Mutating a nanobody against a Bacillota N-acetyltransferase

Our target is an N-acetyltransferase from Bacillota, possibly a single domain of it: MLEELGEEKTKKILLTFSCPYNEDVEYFLHHKAIEFSKQQLSNTFLVVCSHKGLTAFIGYFTIADKVISLTGKHNFSNRLRSRISKFATYHSELKAYLVSAPLIGQLGKNYSNNFNTLISGDELLQIACDKIREAQRILGGKIVYLECEDTIHLKNFYERNGFYEFGKRLIEDDELNKGKYLIKMIKYLI

Our starting nanobody, numbered sequentially along the chain, is: QVQLQESGGGLVQAGGSLRLSCAASGTIDSTNAVGWYRQAPGKERELVAGIDWLDTTKYADSVKSRFTISRDNAKNTVYLQMNSLKPEDTAVYYCAANLLQFTNPDYWGQGTQVTVSS

The predicted pose of the binder on its target:
Amino acid sequence: MLEELGEEKTKKILLTFSCPYNEDVEYFLHHKAIEFSKQQLSNTFLVVCSHKGLTAFIGYFTIADKVISLTGKHNFSNRLRSRISKFATYHSELKAYLVSAPLIGQLGKNYSNNFNTLISGDELLQIACDKIREAQRILGGKIVYLECEDTIHLKNFYERNGFYEFGKRLIEDDELNKGKYLIKMIKYLI
Amino acid sequence: QVQLQESGGGLVQAGGSLRLSCAASGTIDSTNAVGWYRQAPGKERELVAGIDWLDTTKYADSVKSRFTISRDNAKNTVYLQMNSLKPEDTAVYYCAANLLQFTNPDYWGQGTQVTVSS
């Protein structure tokens, strides 16, 4: 899209995105997504569908490549722990397993023109996970992670989609969310 | 201020051909969905053909295979090639644009008359 349309036209399309329930998701797409793609910090994927014979822009997500740290006393079942360890490297100085895993950095439905009614949050998350599985068939790995606000609603959403909590981090670099925690969640993709 | 301008209408005999042009200016470009609508006297305006921001095309059943919509991004112009014209195609043809879909277009042209004689 950026290569075919150029930056100005791409911005026009991205500015049609509306997410009144998550200002960070809307702000990222409007202001940061093109620059992050140009710097290869993350890739932005627009989700479209056919609606009334035409193309509707119904949501988006981002993927970045990251390294995560797993300590030996996380809440994982023995089965999950065994599956993860196959892709991890233990570092004795850190007393932790390090795993290279894709991050789903942004995930949001488009509320413009009621297009949010054309897809559920569960369906959008599954599309993001499917895209990661496609990439992993070439690159290897079976793990994805994300970070979410520490609310029961979001934790339940990700847990019913097969994610498990594996840590928290304190938000220190975002003044609006300073002093709050992000829950780190991981999924083993089948 | 006119941002869409139709041209190419006129009188033609049944079985003939006509090409309509919709020249866009201002904020309207290839990221907009553009549609051709028509309105015969006493009837409601109907979508005839459309092309969206991903160049997906749509046609009314009554014109499928006879009409072709296309876009020239360098000229910022959308064309409607109308072949095998029938008297039933007689109408005022309007070009219209929207950001996402053809439904509820934000911008309309002034229209161009197409008359097909039997």

Every structure and outcome here comes from computer prediction, and none from an assay.

With W53M in place, the binder is predicted to fall far short of the starting sequence, our working design. In CDR2, W53 packs against target M1, I13, V48 and T55 and hydrogen-bonds to the T55 backbone. Methionine yields no reliable pose, suggesting that a flexible chain cannot replace that broad ring.

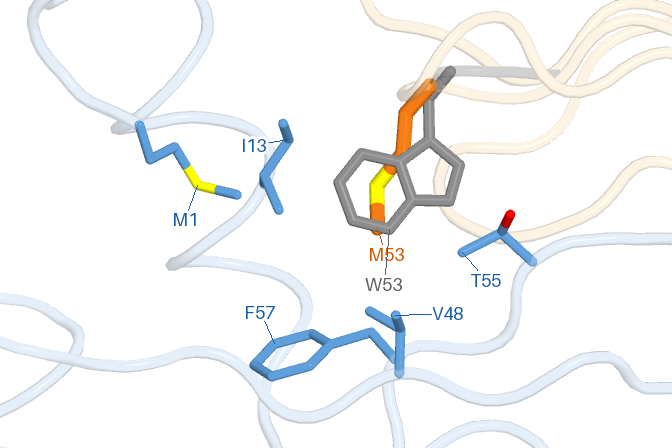
W53M near target M1, I13, V48 and T55, with the old side chain gray, the new one orange and target residues blue. Throughout, dashed lines are the polar contacts of just the one model drawn; some don't hold up in repeat predictions, and the text doesn't count them.

The model says N32Q greatly weakens the interface. This CDR1 asparagine hydrogen-bonds to target K12, and with glutamine the binder is no longer placed confidently. The contacts don't explain why a slightly longer amide costs so much.

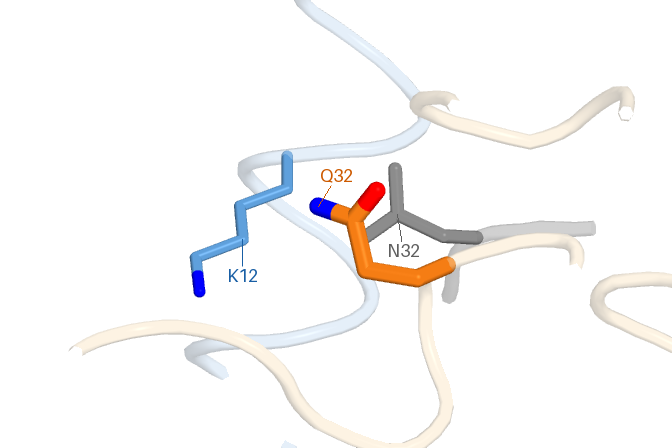
N32Q beside target K12.

For L54R, predicted binding is far lower. The binder's L54, in CDR2, rests against target T55, while arginine gives no trustworthy complex. A long, charged side chain may be a poor substitute for that nonpolar contact.

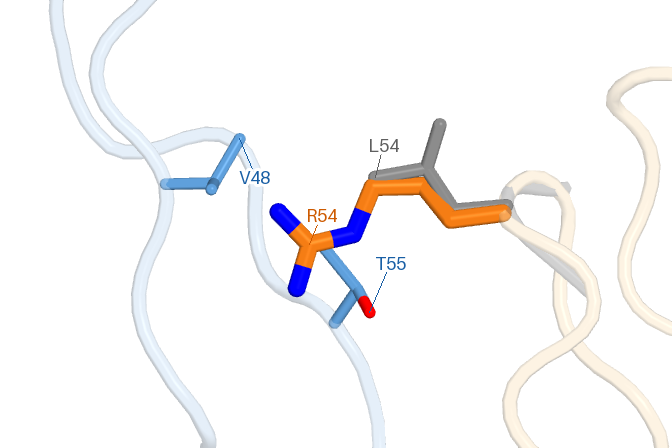
L54R, laid onto the earlier design's pose, near target V48 and T55.

When you put L100F into the binder, predicted affinity falls sharply. L100, in CDR3, packs against T16 in a target helix. Phenylalanine leaves the pose uncertain, perhaps because a rigid ring fits badly where a branched chain sits.

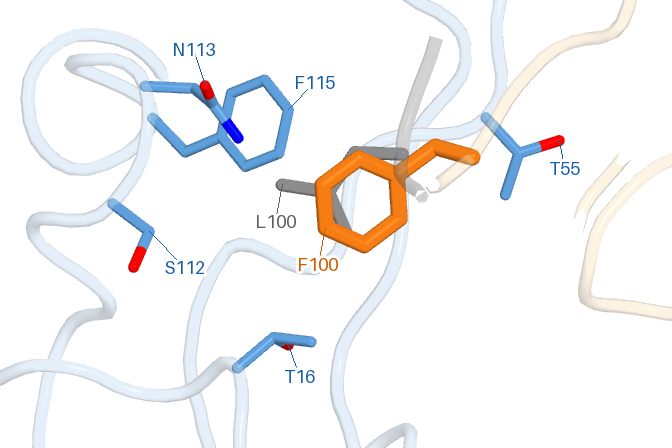
L100F near target T16, T55, N113 and F115.

The F102L variant is predicted to bind more tightly than the working design. Both side chains at this CDR3 position pack against target L54, and binder W53 loses its contact with target M1. Leucine may fit more comfortably, though the contacts don't show why. We carry F102L forward.

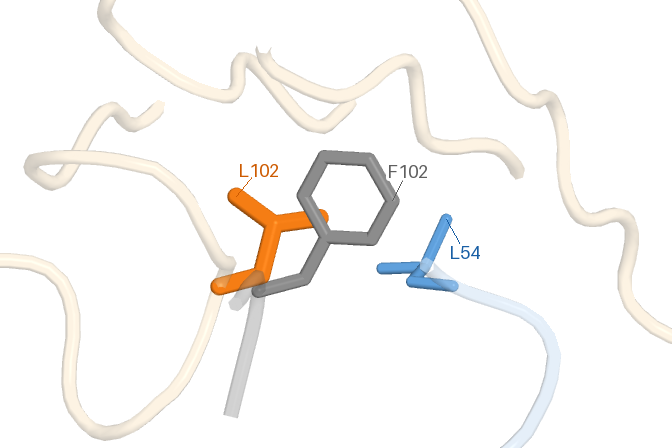
F102L beside target L54.

With S30R/T31Q/T56Q/Q101L in place, the binder is predicted to do far worse than the working design. Beforehand, binder S30 hydrogen-bonds to target K9, T31 to K12, T56 to T55, and Q101, at this stage, to the T55 backbone. Afterward there is no dependable pose. Arginine near the target's lysines could be repulsive, but we cannot single out a cause.

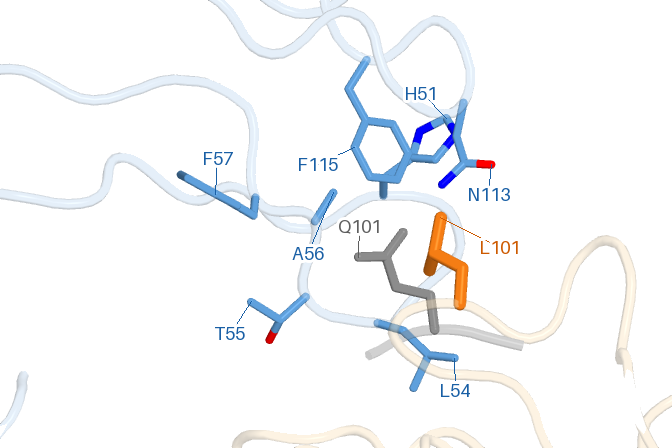
Q101L, one of this variant's mutations, near target H51, L54, T55 and F115.

The model says T56V leaves the interface about as strong as before. Valine keeps the shape of this CDR2 threonine but loses its hydrogen bond to target T55, only brushing G53, L54 and T55. That bond appears dispensable. We keep threonine for now.

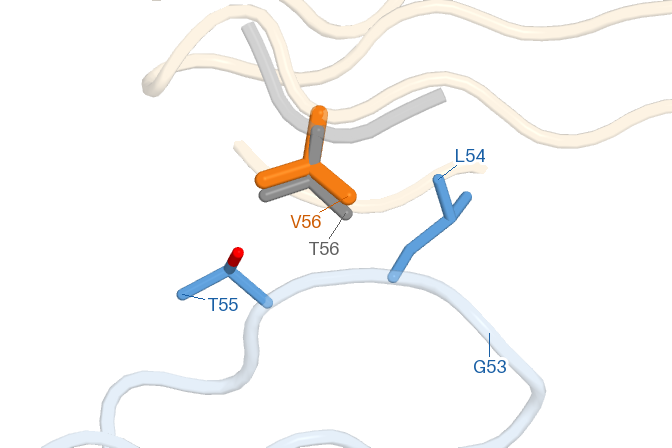
T56V beside target G53, L54 and T55.

For T103V, predicted binding is steady. Threonine and valine alike only graze target N113 from CDR3, so the hydroxyl probably contributes little. The working design stays as it is.

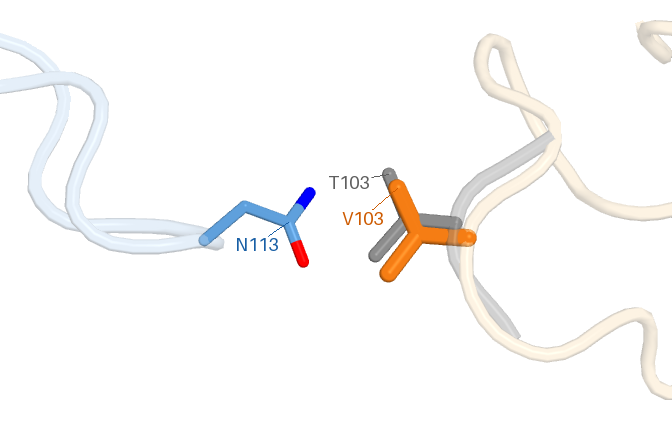
T103V beside target N113.

When you put T31W into the binder, predicted affinity drops steeply. T31, in CDR1, packs against target K9 and I13 and hydrogen-bonds to K12. With tryptophan the model finds no convincing pose, plausibly because there is too little room against this helix.

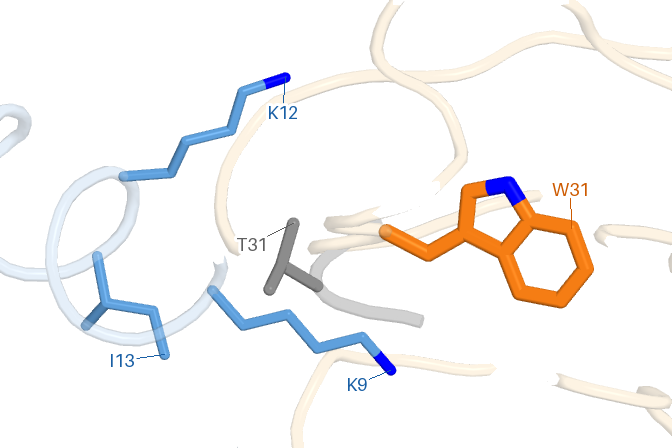
T31W near target K9, K12 and I13.

The N32L/T57E/L99D/L102F variant is predicted to bind far less tightly, with no credible pose. In the working design, binder N32 now only skims target K12, and T57 skims G53 and L54, while L99 packs on T16 and L102 on L54. The variant puts charge at a packing position and undoes our earlier gain, but its mutations cannot be weighed separately.

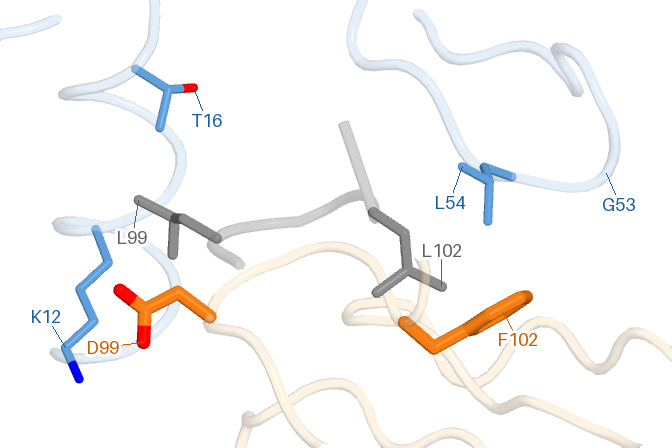
L99D and L102F near target K12, T16, G53 and L54.

With Q101H in place, the binder is predicted to outperform the working design. In CDR3, glutamine hydrogen-bonds to the target's T55 backbone and packs on F115. Histidine bonds to the H51 backbone instead and packs on L54, A56 and F115, so a flat, polar ring seems to fill this spot better. Elsewhere, binder W53 regains target M1 and D29 stops packing on K9. We keep Q101H.

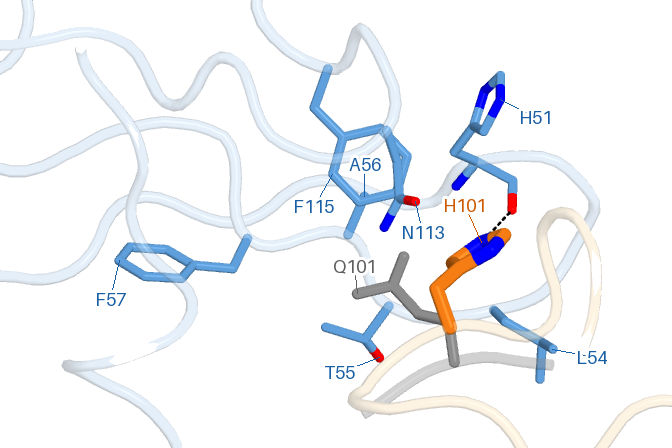
Q101H among target H51, L54, T55, A56 and F115.

The model says N32Y/T56V/K58N/L99I strengthens the interface. Binder Y32 only grazes target K12, as asparagine did, and V56 again gives up the bond to T55. In CDR2, N58 keeps lysine's hydrogen bond to the target's K52 backbone and packs on G53 and L54, where lysine packed on K52 and L54. In CDR3, I99 adds target K12 to its T16 contact, while W53 loses M1.

Less positive charge beside target K52 might help, as might the extra helix packing, but no single mutation can take the credit. All four enter the working design.

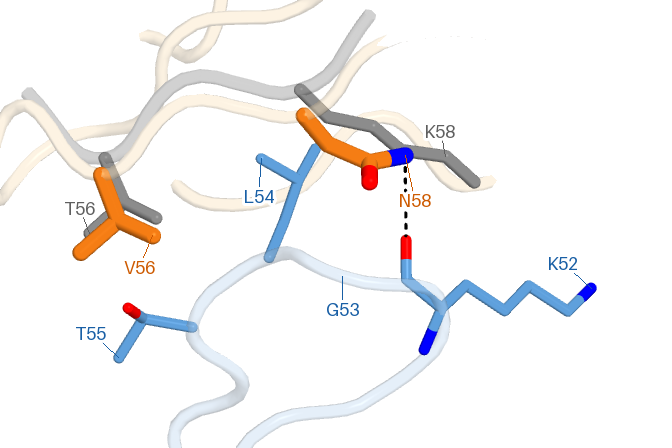
K58N and T56V near target K52, G53, L54 and T55.

For T27D/D29L/G50S/N58R, predicted binding is much lower, and no pose is reliable. Previously, the binder's T27 backbone hydrogen-bonds to target K12, D29 forms a salt bridge with that lysine, G50 lies at the fringe of target L54, and N58 bonds to the K52 backbone. Removing the salt bridge and bringing arginine near K52 are both plausible costs, but neither is tested alone.

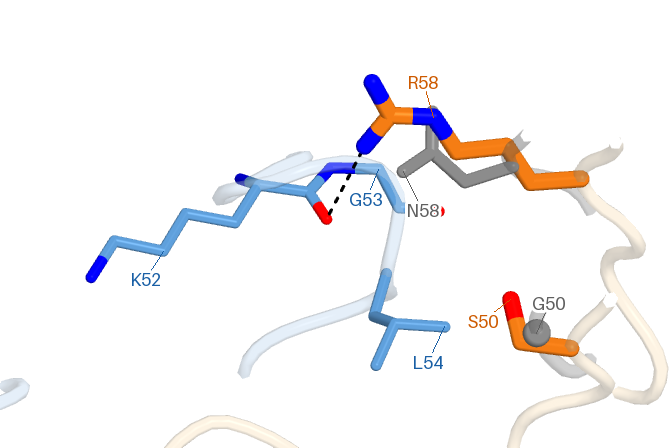
N58R and G50S near target K52, G53 and L54.

When you put L100W into the binder, predicted affinity falls a long way. Leucine by now packs on target I13, T16 and F57. Tryptophan keeps these, reaches F115 and hydrogen-bonds to T16. But contacts shift elsewhere: binder T27 and I99 lose target K12 while T31 packs on it, S30 switches to a backbone bond with K9, and W53 gains one. Recalling phenylalanine here, we can infer that bulky rings disturb the fit, even when they touch more.

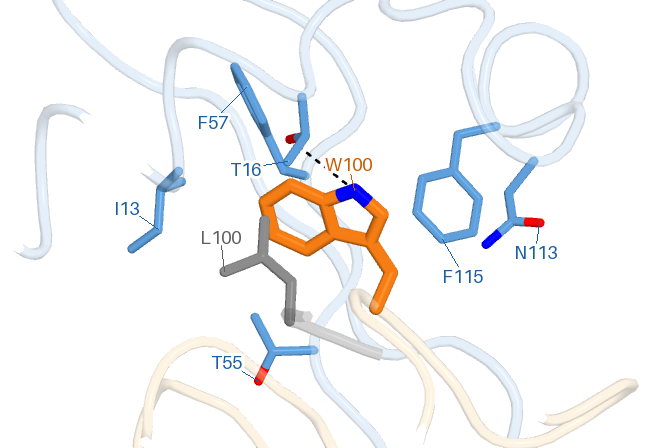
L100W among target I13, T16, F57 and F115.

The N58L variant is predicted to bind about as tightly as the working design. Leucine still packs on target G53 and L54, but the hydrogen bond to the K52 backbone goes, as does binder I99's contact with K12. Neither seems essential, and we retain asparagine.

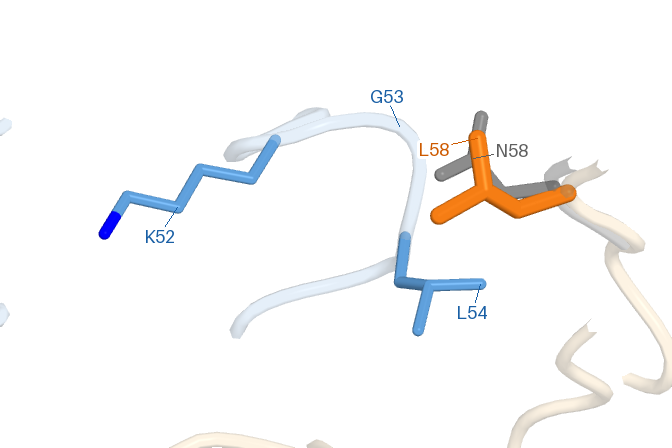
N58L beside target K52, G53 and L54.

With D52Q in place, the binder is predicted to trail the working design badly. In CDR2, D52 packs against target L54 and T55 and hydrogen-bonds to both the side chain and backbone of T55. Glutamine gives no settled pose, suggesting that these bonds need the short carboxylate.

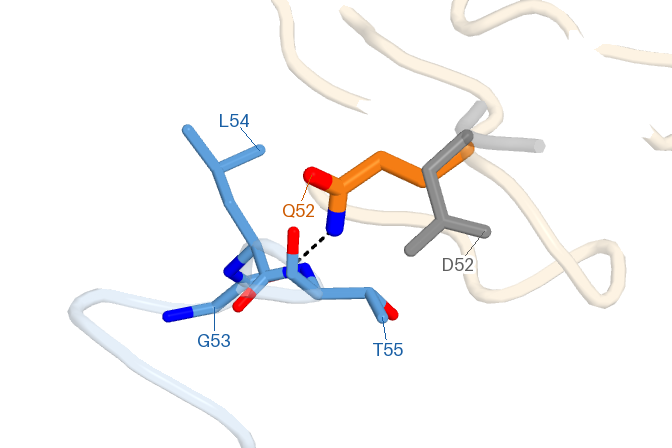
D52Q near target G53, L54 and T55.

The model says T27G/W53Y/V56T/T103Q weakens the interface. Binder G27 loses steady contact with the target. Y53 still packs on target I13 and T55, but loses V48 and the T55 backbone bond, and its own backbone bonds to K9. T56 restores its bond to T55, and Q103 trades packing on N113 for a bond to H51 and packing on F115.

Elsewhere, binder T31 shifts from target I13 to K12, and I99 loses K12. The smaller ring at 53 is a suspect, given the methionine result, but the mutations come together.

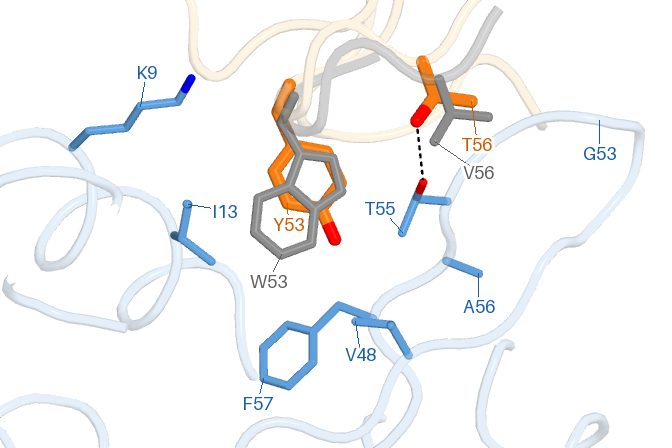
W53Y and V56T near target K9, I13, V48 and T55.

For N58Q, predicted binding holds level. Like leucine, glutamine packs on target G53 and L54 without bonding to the K52 backbone, which again suggests that bond is optional. The working design is unchanged.

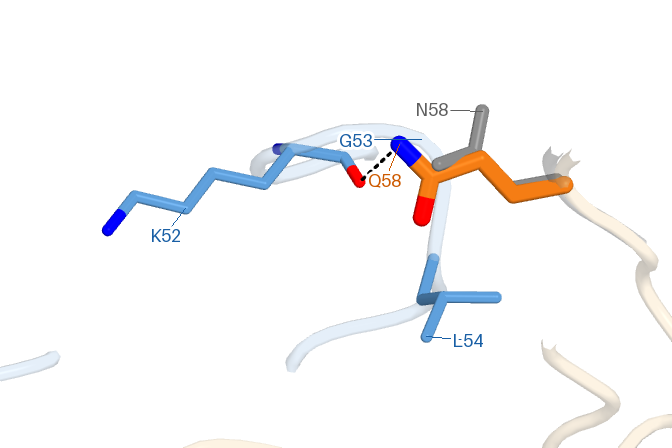
N58Q beside target K52, G53 and L54.

Our best design therefore carries N32Y/T56V/K58N/L99I/Q101H/F102L. Its modelled interface is confident, and it is predicted to bind far better than the start.

Its sequence is: QVQLQESGGGLVQAGGSLRLSCAASGTIDSTYAVGWYRQAPGKERELVAGIDWLDVTNYADSVKSRFTISRDNAKNTVYLQMNSLKPEDTAVYYCAANILHLTNPDYWGQGTQVTVSS

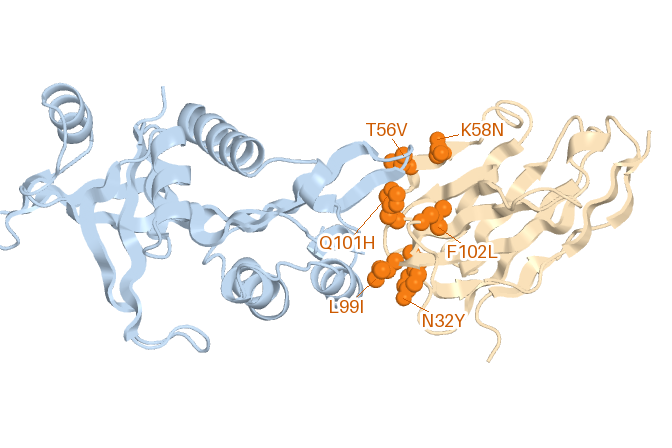
The final complex, with the target pale blue, the binder pale orange and side chains that differ from the start as orange spheres.

So what does this target want? Along its strand residues L54 and T55, the predictions favor a short carboxylate at binder position 52, tryptophan at 53 reaching across to target I13 and V48, and leucine at 54. From CDR3, they favor histidine at 101, against target H51, A56 and F115, and leucine over phenylalanine at 102.

Along the target helix bearing K9, K12, I13 and T16, they favor a small threonine at binder position 31 and leucine at 100. The best design also has isoleucine at 99 and contacts the target's lysines through T27, D29 and S30, though those positions are only changed in groups.

The predictions allow some freedom: threonine or valine at binder positions 56 and 103, and asparagine, leucine or glutamine at 58. They disfavor bulky rings at 31 and 100, methionine at 53, arginine at 54, and glutamine at 32 or 52. Throughout, they appear to reward a side chain that fits without disturbing its neighbors over one that simply adds contacts.